Q: The target is a luciferase-like monooxygenase family protein from Actinomycetes: MRIGTTLSYAGGFTEVVDELAELEKIGLDIAFVAEAYSYDAASQLGYLAAKTSTVKLASGIFQLYTRTPTLLAMTAAGLDYVSGGRFVLGIGASGPR

The starting design is a 63-residue minibinder: GKSFDELVQEVKALLKKLGVKYLLVPPDMTSEEVQKSIPFIDDDDRVHFIKEDGSVATYPLSN

This is the structural model for those sequences.
């Protein structure tokens, strides 16, 4: 069983980065970054990719309707590239359909 | 406009070409519900989310 966690920016981004780095050392496999109300998660995931080395990084989740399919795929490819293959694109929908 | 399923297929096609792994979460589970869950991955590469009410939602990790 590979353990994951979900990250919240509400407590300060520096604290999130430091906590993730410690969790990575003890074997955390995947971290999900939410995209809820104010900031897109792509910039945060890019920064976390630079500050970690082994943990998988995932959007938890990108809403399908906030970006074109092409932009979403390009963003995911970029995050996967800069993380060295650790990115997982979590996608779904919220709102009217 | 395009349906949810049509958009998913477009994104999956692009991700397959680019080799990026993805996790499709159905429309009835929000980013907030994911954030409040406890995730883990099993040996078959399925992601499980233990929700606040104790129920578990399970989705495959795909590419």
């Amino acid at each position: 069983m590979r353990i994951g966690t979900t990250l919240s920016y509400a407590g300060g981004f520096t604290e999130v980065v430091d906590e993730l780095a410690e969790l990575e050392k003890i074997g955390l496999d995947i971290a999900f970054v939410a995209e809820a109300y104010s900031y897109d998660a792509a910039s945060q995931l890019g920064y976390l990719a630079a500050k970690t080395s082994t943990v998988k990084l995932a959007s938890g989740i990108f809403q399908l309707y906030t970006r074109t399919p092409t932009l979403l795929a390009m963003t995911a490819a970029g995050l996967d590239y800069v993380s060295g293959g650790r990115f997982v694109l979590g996608i779904g929908a919220s709102g009217p359909r | 406009g395009k349906s949810f399923d049509e958009l998913v297929q477009e994104v999956k096609a692009l991700l397959k070409k680019l080799g990026v792994k993805y996790l499709l979460v159905p429309p009835d589970m929000t980013s907030e519900e994911v954030q409040k869950s406890i995730p883990f991955i099993d040996d078959d590469d399925r992601v499980h989310f233990i929700k606040e009410d104790g129920s578990v939602a399970t989705y495959p990790l795909s590419n």

Where do they meet?

A: Every structure and binding outcome here is computed, not measured. The binder's first helix covers a largely nonpolar target patch from L64 to A77. Its first strand pairs with target L89 and I91, its second helix sits by target G60 and I61, and its second strand pairs with target R2 and G4.

Q: Does I41V give the binder better affinity?

A: No, predicted affinity is about equal. In the second strand, valine keeps the backbone hydrogen bond and packing with target R2 but no longer reaches target I30, apparently at little cost. The start remains the current lead.

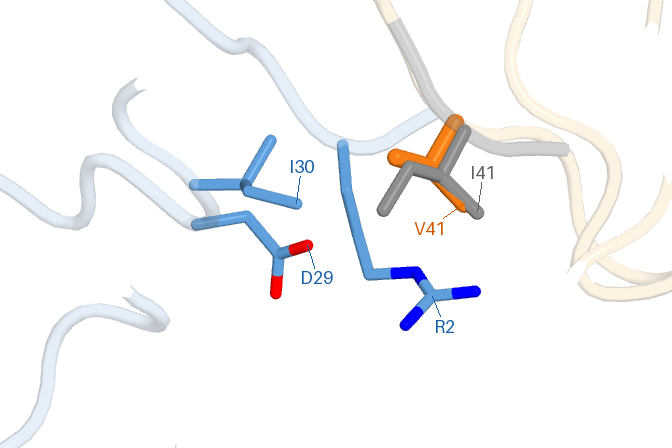
Binder edit I41V, old side chain gray and new orange, beside target R2, D29 and I30 in blue. Only one of the repeated predictions is pictured each time, with dashes for its possible hydrogen bonds; the text counts only contacts that most of the models share.

Q: After F4L+F49Y, does binding go down?

A: No, predicted binding stays level, and neither edit is kept. In the first helix, leucine retains target A93 but gives up L64, G92 and a backbone hydrogen bond to Y65. In the third strand, either ring rests against target F32.

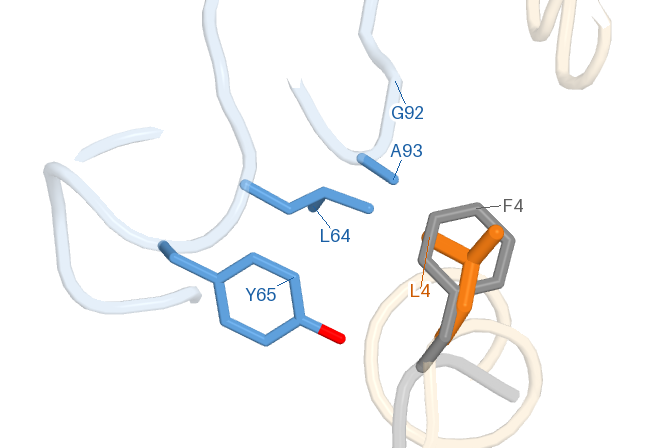
F4L with target L64, Y65, G92 and A93.

Q: Is binding diminished in the F4Y+V34I variant?

A: No, it is predicted to be enhanced, making this the current lead. Tyrosine lies against target L64, Y65 and A93, while isoleucine in the second helix meets target G60, as valine did. Both are a little larger and may fill space better, but this step cannot separate them.

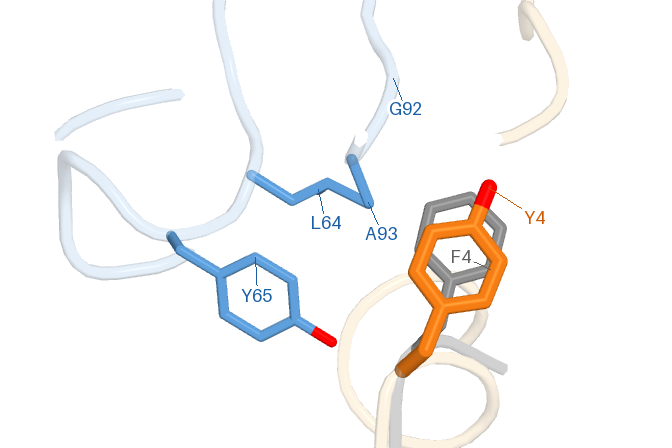
F4Y beside target L64, Y65, G92 and A93.

Q: Should I expect I34S to leave binding intact, or change it?

A: Expect a large change for the worse. Packing against target G60 gives way to hydrogen bonds with target T6 and the G60 backbone. These probably cannot repay the loss of a buried nonpolar side chain, so isoleucine stays.

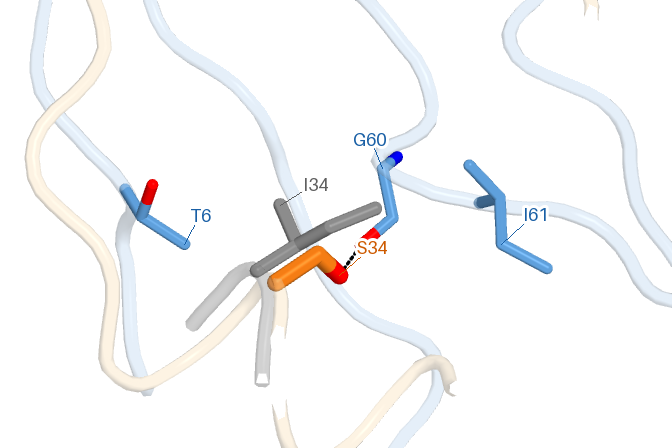
I34S with target T6, G60 and I61.

Q: Does the L24V variant hold the target more tightly?

A: Seemingly yes, by the prediction, and it becomes the current lead. This first-strand residue touches target I91 either way. Elsewhere, binder L7, V11 and V20 gain contact with target L64, I91 and D80, respectively. Valine suits strands, and its smaller size may let the first helix settle closer.

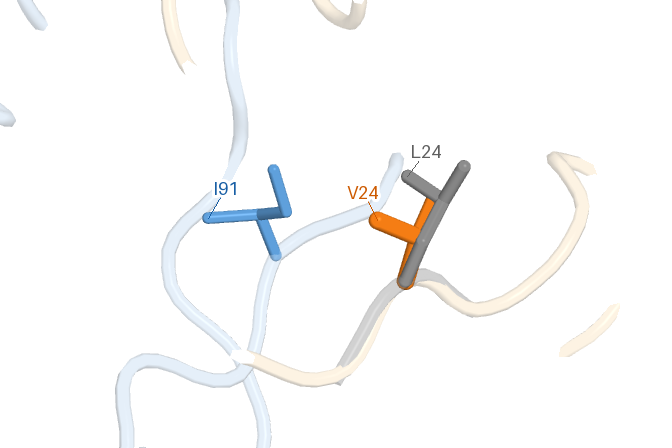
L24V beside target I91.

Q: Does Y4F+V24L make the association less stable?

A: Yes, the modelled association is less stable, so both reversions are dropped. Phenylalanine lacks tyrosine's contact with target G92. Leucine still meets target I91, but binder V11 no longer does. Undoing the valine could be enough to explain this, leaving the hydroxyl's value uncertain.

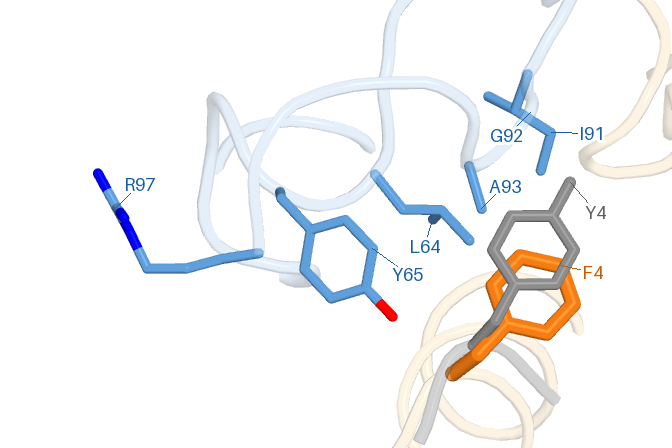
Y4F among target L64, Y65, G92 and A93.

Q: Does L7F+V24A give better affinity than the current lead has?

A: No, predicted affinity is far poorer. In the first helix, phenylalanine keeps target L64, Y65 and P69 and adds T68 and L72, while alanine only grazes target I91. The ring may crowd the interface, alanine may leave a hollow, or both.

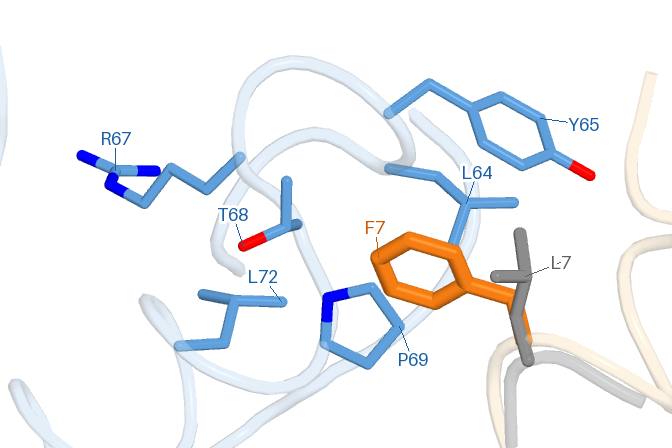
L7F with target L64, Y65, T68, P69 and L72.

Q: Does binding go down after S31T?

A: No, it stays level in the prediction. Serine in the second helix hydrogen-bonds to the backbone of target I61, whereas threonine just brushes that region. Binder I34 gains contact with target I61, perhaps compensating. The current lead keeps serine.

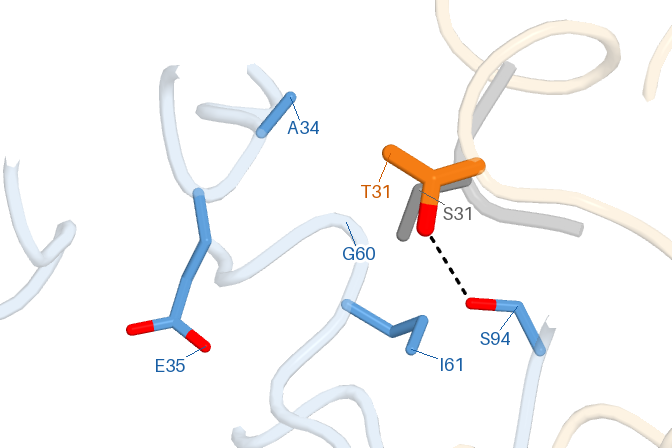
S31T near target A34, G60, I61 and S94.

Q: Is binding diminished with S31P+Q35P?

A: Yes, predicted binding is diminished. Binder P31 touches target I61 without serine's hydrogen bond. Binder P35 keeps target T6 and A34 but loses glutamine's bond to the target L7 backbone. Proline cannot donate such bonds and may also distort the second helix.

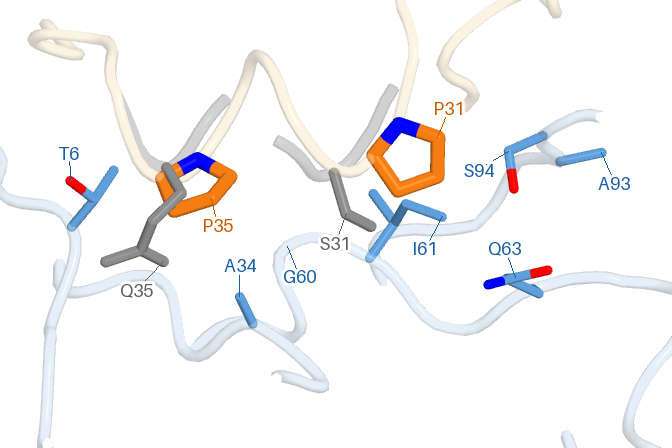
S31P+Q35P with target T6, A34, G60 and I61.

Q: Should Y4I+L23W leave binding intact, or change it?

A: It is predicted to change it, much for the worse. Isoleucine loses target L64 and G92 while picking up R97. In the first strand, tryptophan preserves the backbone pairing and target F32 contact, adding target I61 and G90. Its bulk may strain the fit, though either edit could be responsible.

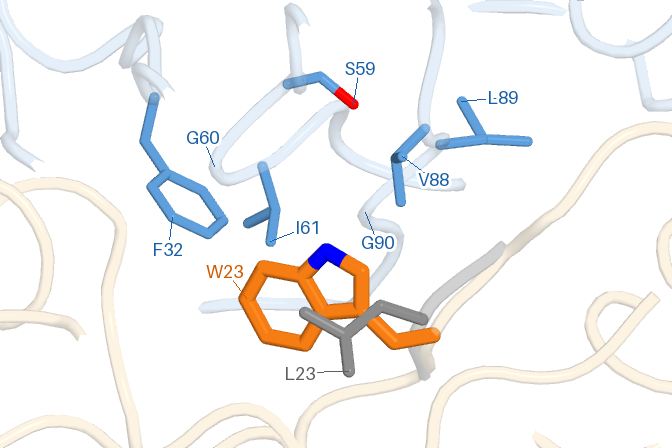
L23W among target F32, I61, L89 and G90.

Q: Does the E10P+F40G variant hold on more tightly?

A: Seemingly not; its predicted grip loosens greatly. In the current lead, binder E10 rests on target P69, and binder F40 on target M1 and I3. The variant cannot be placed reliably, so its contacts are unknown. Proline may break the first helix, and glycine may slacken the second strand while removing its nonpolar cover.

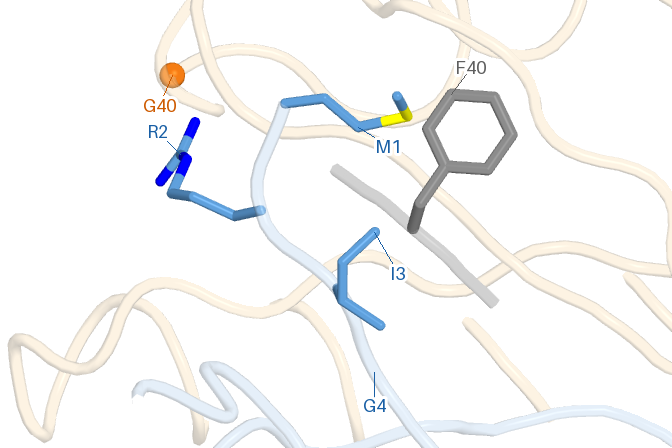
F40G, with the variant overlaid on the earlier design's pose, beside target M1, R2, I3 and G4.

Q: Does I38K+F40M make the association less stable?

A: No, computed stability is about the same, and the current lead stands. Binder position 38 has no consistent target contact with either side chain. Methionine, flexible and nonpolar, covers target M1 and I3 as phenylalanine does, suggesting that a ring is unnecessary there.

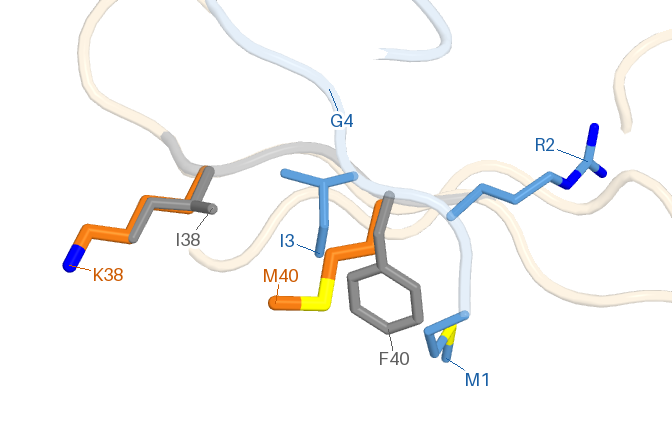
I38K+F40M with target M1, R2, I3 and G4.

Q: Does L14Y+Y22P give better affinity?

A: No, poorer affinity is predicted. Tyrosine in the first helix adds target T70 to leucine's partners, P69 and A73. Proline shifts first-strand packing from target L89 to V88, and the backbone bond with L89 passes from binder K21 to P22. The strand may be disturbed, but the contacts do not settle the cause.

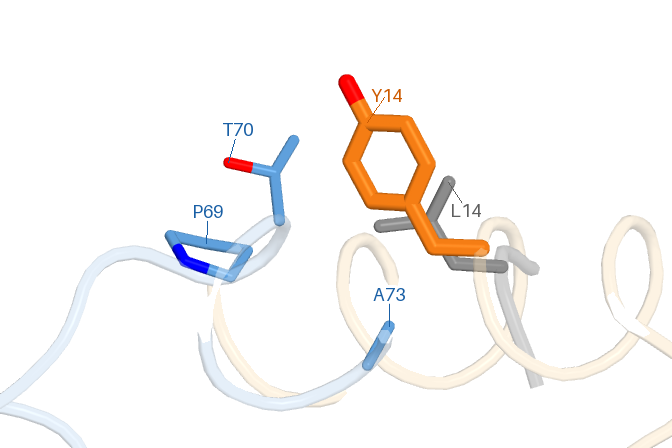
L14Y beside target P69, T70 and A73.

Q: After I34Y+Q35T, does binding drop?

A: Yes, modelled binding drops. Tyrosine leans on target I61 in place of G60. Threonine retains the backbone bond to target T6 but loses target A34 and the bond to target L7. The ring may fit awkwardly, or threonine may be too short.

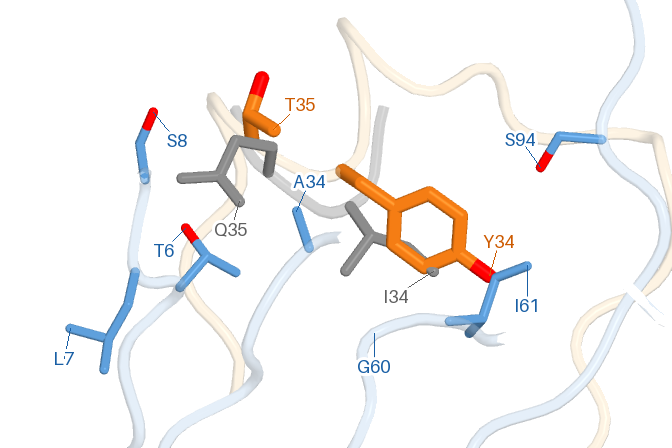
I34Y+Q35T with target T6, L7, A34, G60 and I61.

Q: Is binding diminished in the F40L+L61I variant?

A: No, predicted binding is enhanced, and this becomes the current lead. Binder L40 keeps target I3 and releases M1, which binder D42 and H48 now touch. Binder I61, in a loop, meets target V88 as leucine did, and binder I34 gains target I61. The same gains appear with I38K+F40M without benefit, so contacts alone do not explain this step.

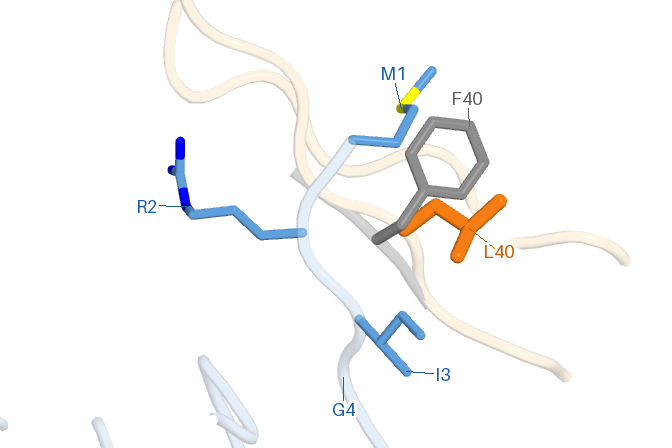
F40L beside target M1, R2, I3 and G4.

Q: Should I expect K21I+I41R to leave binding intact?

A: No, expect a change for the worse. Isoleucine, in a loop, keeps the backbone bond with target L89 and adds packing on V88. Arginine forms a salt bridge with target D29, but leaves target I30 and brings positive charge close to target R2, whose salt bridge with binder D45 disappears. Repulsion is a plausible cause, though the edits are not tested separately.

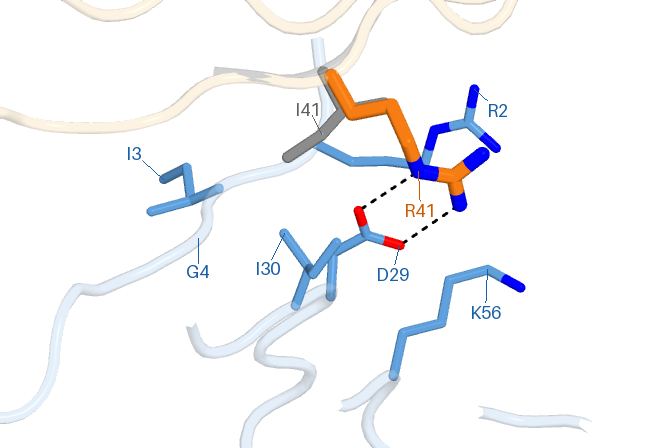
I41R with target R2, D29, I30 and K56.

Q: Which design comes out best?

A: The one carrying F4Y+L24V+V34I+F40L+L61I, with a confidently modelled interface and far better predicted binding than the start: GKSYDELVQEVKALLKKLGVKYLVVPPDMTSEEIQKSIPLIDDDDRVHFIKEDGSVATYPISN

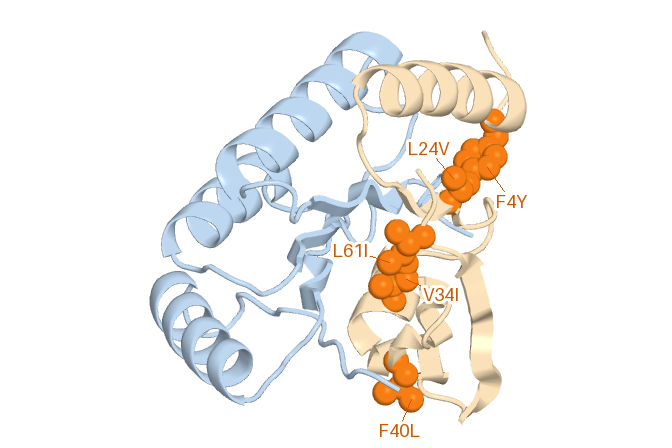
The final complex, target pale blue and binder pale orange, with side chains that differ from the start as orange spheres.

Q: What does this target want from a binder?

A: The predictions favor nonpolar packing around two paired strands. Binder Y4, L7, V11, L14, L15 and L18 cover the target patch from L64 to A77. Binder K21, L23 and V25 make backbone bonds with target L89 and I91, as binder P39 and I41 do with target G4 and R2. Binder V47 and F49 cover target F32.

The clearest preferences, from single edits, are valine over leucine at binder position 24 and isoleucine over serine at 34. Paired edits more tentatively favor tyrosine at binder position 4, glutamine at 35, a nonpolar residue such as leucine at 40, and isoleucine at 61. Target R2 appears to suit acidic neighbors such as binder D43 and D45.

With the same caution, the predictions discourage proline in the binder's helices or first strand, alanine at 24, glycine at 40, positive charge at 41, and large rings at 7, 14, 23 or 34, even where those rings touch more of the target.